The target is a DUF3298 domain-containing protein from Xanthomonadaceae.

Target sequence: MWLPGRGEMLTAERLVPSAEGWQVVARQVAEQLAASAQVRAIDGALSPQERKSLLDSALRMIDEGTGPDPANFAQFEPVPAPDGRIAALRFVFPPYQVGPYADGVQYAQVPAATLLPYVAGEYQALFVQ

Starting nanobody, numbered sequentially along the chain: QVQLQESGGGLVQAGGSLRLSCAASGNISGILATGWYRQAPGKEREFVASIYSDGFIDYADSVKGRFTISRDNAKNTVYLQMNSLKPEDTAVYYCAVVQRISLRPFVLKIYWGQGTQVTVSS

A model of the two together, with the target as the first chain:
Amino acid sequence: MWLPGRGEMLTAERLVPSAEGWQVVARQVAEQLAASAQVRAIDGALSPQERKSLLDSALRMIDEGTGPDPANFAQFEPVPAPDGRIAALRFVFPPYQVGPYADGVQYAQVPAATLLPYVAGEYQALFVQ
Amino acid sequence: QVQLQESGGGLVQAGGSLRLSCAASGNISGILATGWYRQAPGKEREFVASIYSDGFIDYADSVKGRFTISRDNAKNTVYLQMNSLKPEDTAVYYCAVVQRISLRPFVLKIYWGQGTQVTVSS
Repeated sequence: MWLPGRGEMLTAERLVPSAEGWQVVARQVAEQLAASAQVRAIDGALSPQERKSLLDSALRMIDEGTGPDPANFAQFEPVPAPDGRIAALRFVFPPYQVGPYADGVQYAQVPAATLLPYVAGEYQALFVQ
Repeated sequence: QVQLQESGGGLVQAGGSLRLSCAASGNISGILATGWYRQAPGKEREFVASIYSDGFIDYADSVKGRFTISRDNAKNTVYLQMNSLKPEDTAVYYCAVVQRISLRPFVLKIYWGQGTQVTVSS
């Protein structure tokens, strides 16, 4: 993520420097992706067997693709609050990382309140308090 | 167990508005998403809108710009504001809740409301 006011590229590792922080991020992301997969699987356009197969595959891929390694969360962008501070981070997952190719690019958000206990001190002021 | 009560359905003229409510009760911990679905006679159930625990919102293309989903966490209630209603919006509207039962492995449970009829005339 580029920080124009600081003139620097902010990486996931620099933003959240602790393993505990990545456990929390990974859990939040995995829950959101799983909920989204379930919401899509409810669609009446799919047969019951198709729904089950796609859901089981998506849940397995989410589990494998959202381990608490910052490399799994390398692509992210800020979600701005009205005052311009960061209200949430939106993580971007390419096809096949957390679901089958037909699901395309996937997204999950982690709110500032969840992130702040684990954000490096030099970056905390970027976020909504 | 989560129990869902829909309300706010009814008969309205085309161009009119209705607000649906989905009140959740029981063991409501771990709710990850609430969605609205609809089913017209002779058609498949279709997605309308969803709101996630993180505040993300998604809409079907057919309702985007006309319908607004929102949540009141103090009341454990999700709302669907339906504006500019058309006869093709006529359906039974259902809310569904996705609850996390366990995280690893992921076990999710879906709870359904009984549905509320929306009828849009002429």

All structures and binding effects described here are computed estimates that experiments would have to confirm.

## Mutant 1: Leu32Phe

Leu32, in the nanobody's CDR1, rests against Glu31 and Ala35 on a target helix. The predicted effect of Leu32Phe on binding is severely detrimental. The mutant cannot be placed on the target with confidence, so its contacts are unknown, but a rigid aromatic ring may be too bulky this close to the helix. The starting design remains the incumbent, the best so far and the parent of the next mutant.

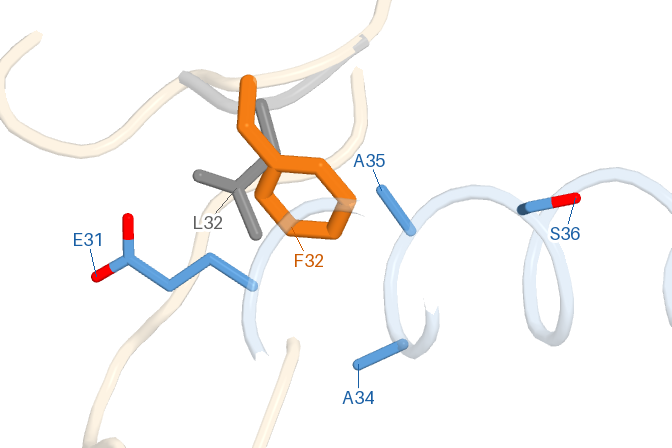
Leu32Phe overlaid on the earlier design's pose, with the old side chain in gray, the new one in orange and target Glu31, Ala34, Ala35 and Ser36 in blue. Here and below, any dashes link polar atoms that lie close in one sampled model; only those that persist from model to model count as bonds in the text.

## Mutant 2: Asp54Thr

Asp54 in CDR2 touches target Gln32. Next to the incumbent, the Asp54Thr mutant is predicted to bind better, and it takes over.

Thr54 lies against target Gln28, Gln32 and Pro111 and hydrogen-bonds with Gln32 and Gln109, linking the helix to a strand. Nearby, the nanobody's Tyr52 and Phe56 gain contact with Gln32, and Phe56 also reaches target Tyr107. A small, neutral hydroxyl side chain probably settles among these glutamines more easily than a carboxylate, which is costly to strip of water.

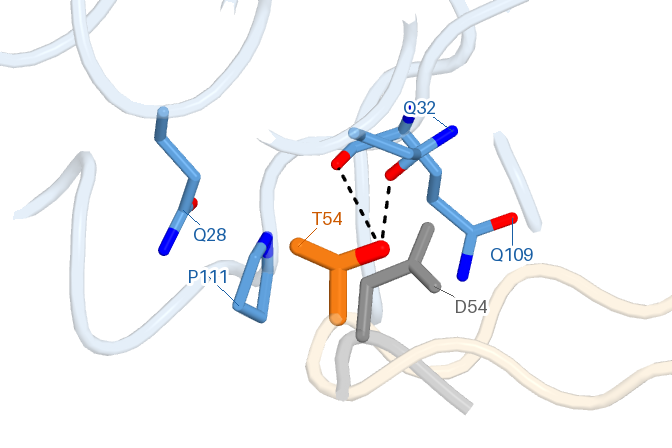
Asp54Thr with target Gln28, Gln32, Gln109 and Pro111.

## Mutant 3: Leu32Lys + Thr54Ile + Leu103Arg

Leu32 meets target Glu31 and Ala35, Thr54 hydrogen-bonds to Gln32 and Gln109, and Leu103 in CDR3 leans on target Arg27. In the model, the triple change seems to hurt badly, and it is dropped.

Lys32 and Arg103 both form salt bridges with Glu31, but Arg103 also sits near the positive Arg27, and Ile54 makes none of threonine's hydrogen bonds. These costs plausibly outweigh the new ion pairs, though no single mutation can be blamed.

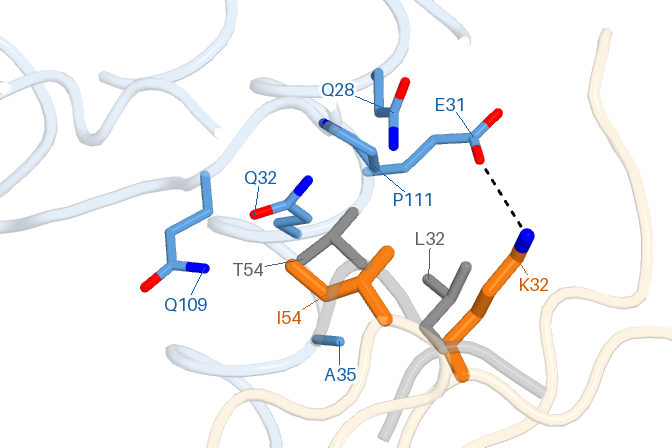
Thr54Ile and Leu32Lys with target Gln28, Glu31, Gln32, Ala35, Gln109 and Pro111.

## Mutant 4: Ala33Met + Tyr52Asp + Phe106Arg

Ala33 in CDR1 grazes target Ala35 and Val39. Tyr52 in CDR2 covers target Gln32, Ala35 and Ser36, hydrogen-bonding to the last, and Phe106 in CDR3 touches target Ala34. Predicted engagement of the target persists essentially unchanged, so the incumbent stays.

Asp52 keeps only Gln32, and Thr54 loses part of its network. However, Met33 spreads over Ala35, Ser36 and Val39, and Arg106 forms a salt bridge with target Asp63. Gains and losses may cancel, with methionine covering surface that tyrosine vacates.

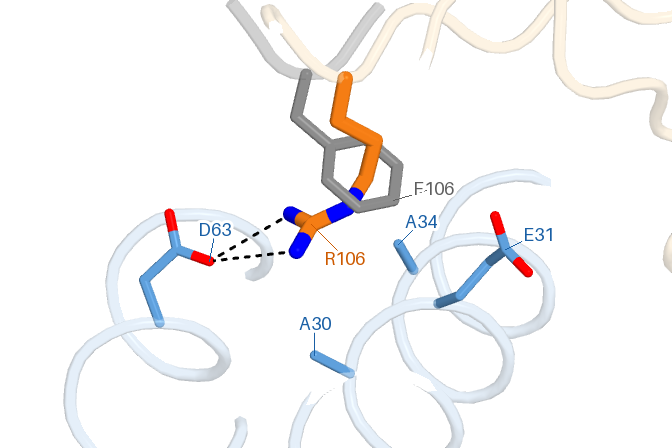
Phe106Arg with target Ala30, Glu31, Ala34 and Asp63.

## Mutant 5: Tyr52Ser

Tyr52, lying across target Gln32, Ala35 and Ser36, now changes alone. The Tyr52Ser mutant is predicted to bind far worse and is discarded. No reliable bound arrangement emerges. Serine retains a hydroxyl but presumably lacks the ring's reach and surface, and here no other mutation can compensate.

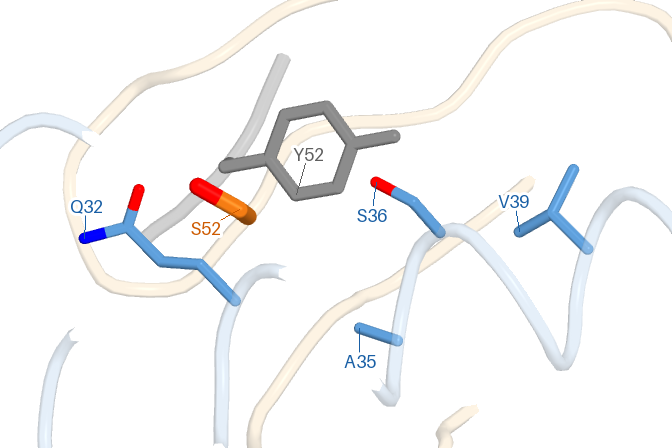
Tyr52Ser with target Gln32, Ala35, Ser36 and Val39.

## Mutant 6: Tyr52Leu

Tyr52Leu puts an aliphatic side chain where tyrosine covers the helix and hydrogen-bonds to target Ser36. The direction of predicted binding is steeply downward, and tyrosine stays. Leu52 only brushes target Gln32, Ala35 and Ser36, while neighboring Thr54 loses target Gln28 and a hydrogen bond to the Gln109 backbone. Hydrophobicity alone apparently cannot replace the long, flat ring.

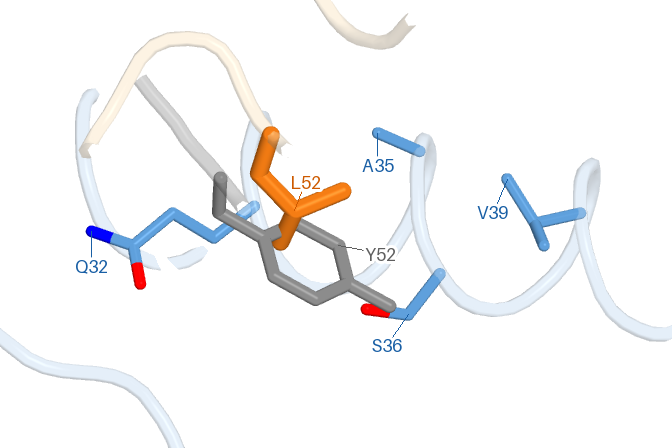
Tyr52Leu with target Gln32, Ala35, Ser36 and Val39.

## Mutant 7: Leu32Val + Leu103Ser + Ile110Gln

Leu32 contacts target Glu31 and Ala35, Leu103 contacts target Arg27, and Ile110 in CDR3 contacts target Gln38 and Ile42. The computed effect of the three mutations on binding is favorable, and they join Asp54Thr in the new incumbent.

Each new residue touches less: Val32 keeps Glu31, Ser103 hardly reaches Arg27, and Gln110 keeps Gln38. Meanwhile the nanobody's Leu108 gains Ala35, and its Arg104 comes near Arg27. Smaller side chains at 32 and 103 may let the loops settle, but the contacts do not clearly explain the gain or assign it to one mutation.

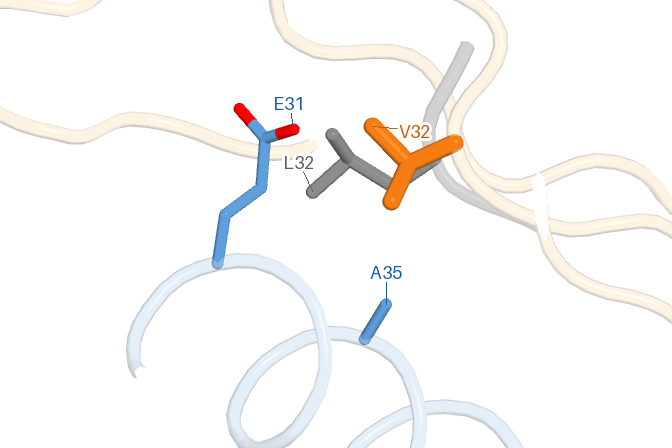
Leu32Val with target Glu31 and Ala35.

## Mutant 8: Tyr52Ile

Tyr52 still spans target Gln32, Ala35 and Ser36. Next to the incumbent, the Tyr52Ile mutant is expected to bind far worse, and it is set aside. Ile52 holds Gln32 and Ala35 but loses Ser36, and Thr54 slips off target Gln28 and Pro111. As with leucine, the disturbance spreads, suggesting that tyrosine helps position the rest of CDR2.

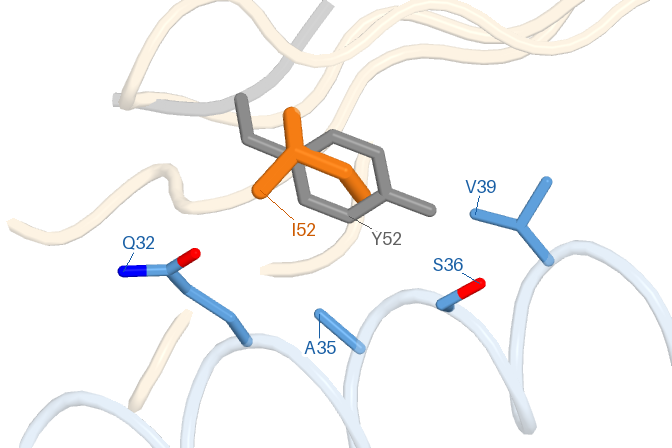
Tyr52Ile with target Gln32, Ala35, Ser36 and Val39.

## Mutant 9: Ser53Asp + Lys109Glu + Gln110Ile

Ser53 in CDR2 has no lasting target contact. In CDR3, Lys109 skims target Gln38 and Gln110 rests on it. The combined change seems to do little to predicted binding and is not kept.

The restored Ile110 regains target Ile42, and the nanobody's Leu108 backbone hydrogen-bonds to Gln38. Against that, Asp53 sits near the negative target Glu31, and Tyr52 loses its hydrogen bond. Glu109 finds no steady partner. The opposing effects may balance.

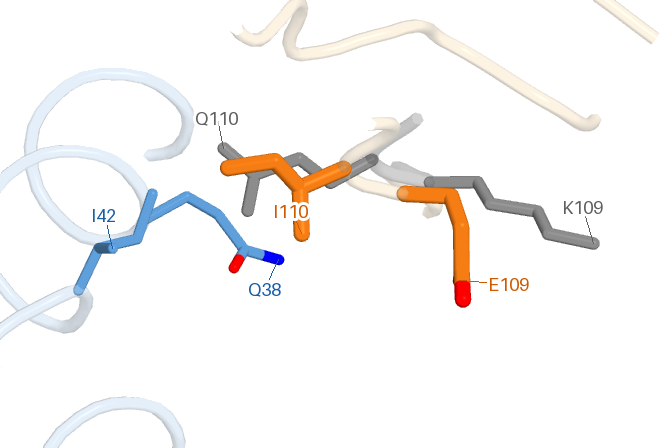
Gln110Ile and Lys109Glu with target Gln38 and Ile42.

## Mutant 10: Ser50Arg

Ser50 in CDR2 makes only glancing contact with target Val39. Modelled engagement by the Ser50Arg mutant wanes sharply, so serine stays. There is no trustworthy complex to inspect, but a long, charged side chain probably fits poorly beside the hydrophobic valine. A light contact need not mean there is room to grow.

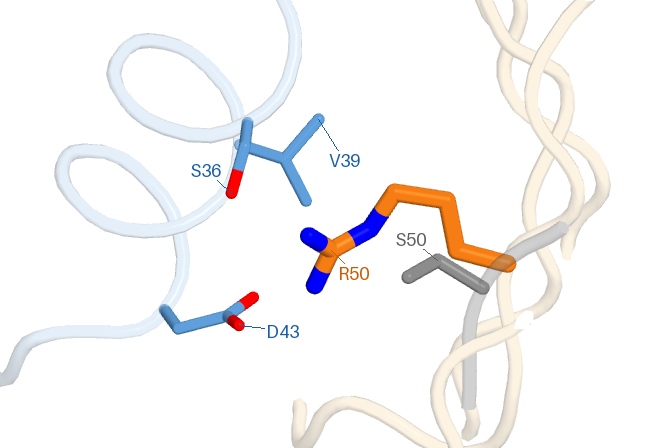
Ser50Arg with target Ser36, Val39 and Asp43.

## Mutant 11: Tyr59Phe

Tyr59 in CDR2 makes no consistent contact with the target. The Tyr59Phe mutant is predicted to bind about as well, leaving the incumbent in place. Phe59 only just reaches target Arg40, so the missing hydroxyl likely matters little to the interface.

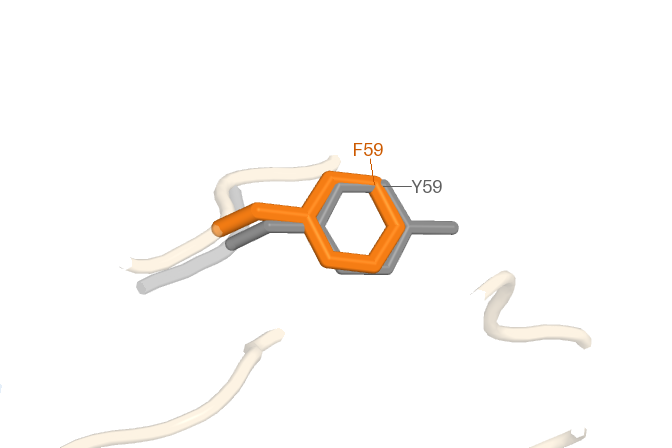
Tyr59Phe, with no target residue close enough to be drawn.

## Mutant 12: Ala33Lys

Ala33 lies just within reach of target Ala35 and Val39. With Ala33Lys, computed binding heads far downward, and alanine is retained. The mutant's placement is too uncertain to reveal contacts. Since the similarly long methionine is tolerated in mutant 4, albeit with other mutations, charge against a nonpolar patch is a likelier problem than length alone.

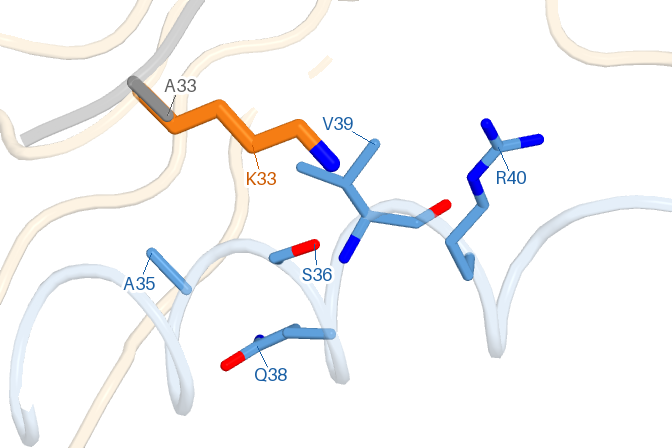
Ala33Lys overlaid on the earlier design's pose, with target Ala35, Ser36, Gln38, Val39 and Arg40.

## Mutant 13: Val32Phe + Phe106His + Gln110Arg

Val32 touches target Glu31, Phe106 touches target Glu31 and Ala34, and Gln110 touches target Gln38. The predicted effect of this trio is strongly detrimental, and the incumbent stands. No dependable binding geometry is found. Phe32 is a suspect because it is harmful alone in mutant 1, but the more polar His106 and the charged Arg110 could also contribute.

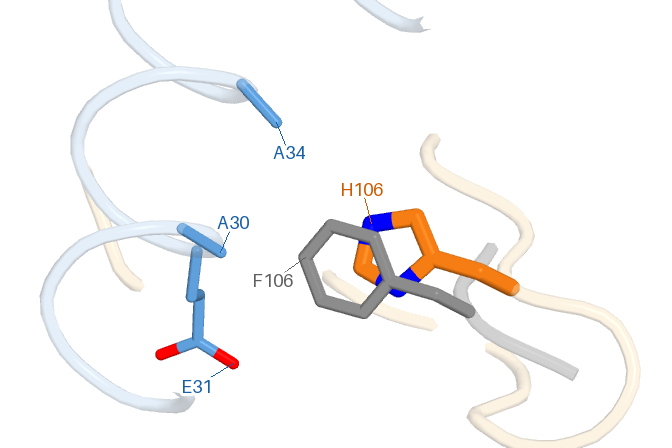
Phe106His overlaid on the earlier design's pose, with target Ala30, Glu31 and Ala34.

## Mutant 14: Ser103Thr

Ser103 has only a faint contact with target Arg27. Next to the incumbent, the Ser103Thr mutant is predicted to bind about equally well, and it is not adopted. Thr103 has no stable partner, and framework Trp112 loses contact with target Ile42. Position 103 appears peripheral enough to accept either small polar residue.

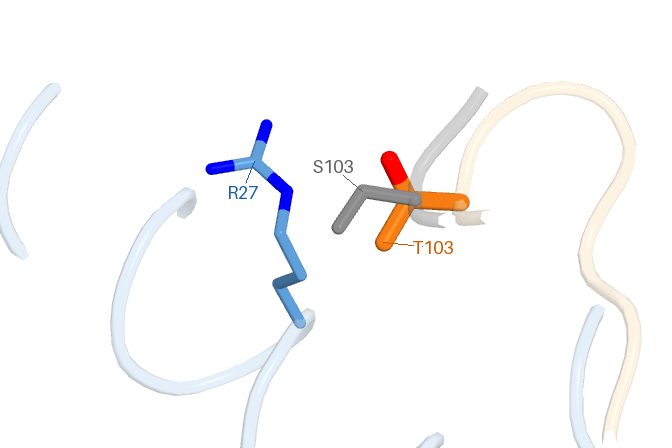
Ser103Thr with target Arg27.

## Mutant 15: Arg104Ser

Arg104 in CDR3 pairs with target Asp63 in the starting design, but in the incumbent it lies near the like-charged target Arg27. The Arg104Ser change seems to help predicted binding, and this mutant becomes the incumbent.

Ser104 makes no steady contact itself. Instead, neighboring Pro105 settles on target Ala30 and Glu31, and Phe106 trades Glu31 for target Ile62. Removing the repulsion probably lets the loop approach this largely nonpolar surface.

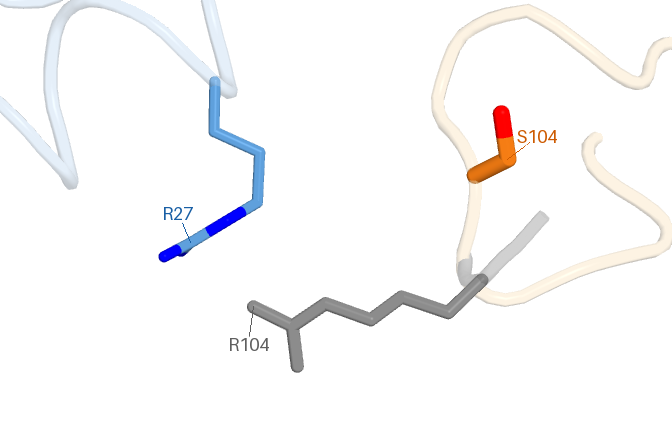
Arg104Ser with target Arg27.

## Mutant 16: Phe56Glu

Phe56 in CDR2 nestles between target Gln32 on the helix and Arg90, Tyr107 and Gln109 on the strands. Predicted engagement by the Phe56Glu mutant wanes greatly, so phenylalanine stays.

Glu56 keeps the glutamines and forms a salt bridge with Arg90, but loses Tyr107. The newly gained contacts of Pro105 and Phe106 also disappear. An ion pair seems a poor substitute for a ring that can lie against both aromatic and arginine side chains.

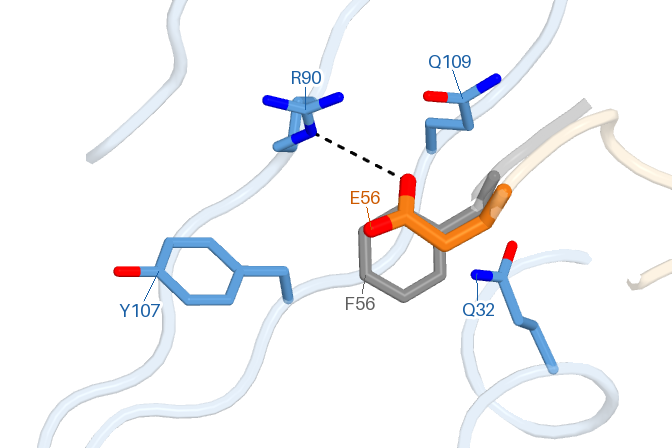
Phe56Glu with target Gln32, Arg90, Tyr107 and Gln109.

## The resulting design

The best design overall is mutant 15, which carries Leu32Val + Asp54Thr + Leu103Ser + Arg104Ser + Ile110Gln. It is predicted to bind far better than the starting nanobody, with a confidently modelled interface.

Final sequence: QVQLQESGGGLVQAGGSLRLSCAASGNISGIVATGWYRQAPGKEREFVASIYSTGFIDYADSVKGRFTISRDNAKNTVYLQMNSLKPEDTAVYYCAVVQRISSSPFVLKQYWGQGTQVTVSS

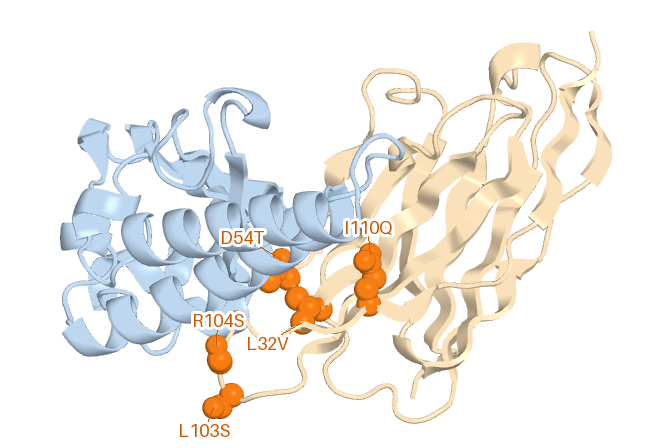
The whole final complex, with the target in pale blue, the nanobody in pale orange and side chains that differ from the start as orange spheres.

The predictions favor a binder that covers the target helix from Arg27 to Arg40 and reaches the adjacent strands with CDR2. That loop does best with tyrosine at 52 against the helix, a small, neutral hydrogen-bonding threonine at 54 among the glutamines, and an aromatic ring at 56 beside target Arg90 and Tyr107.

In CDR3, the favored design has small, uncharged residues at 103 and 104 near target Arg27. Pro105, Phe106 and Leu108 supply nonpolar surface for target Ala30, Ala34, Ala35, Leu59 and Ile62. Arg100 pairs with target Glu31, Gln110 hydrogen-bonds to target Gln38, and Asp58 in CDR2 pairs with target Arg40. Framework Tyr37, Phe47 and Trp112 cover target Val39 and Ile42. Most of these supporting residues are never mutated, so their roles rest on the modelled structure alone.

The predictions disfavor aromatic bulk at nanobody position 32, long positive side chains at 33 and 50, and positive charge close to target Arg27. They also discourage giving up a well-fitted ring or hydrogen-bond network for a salt bridge, a trade that improves none of these mutants.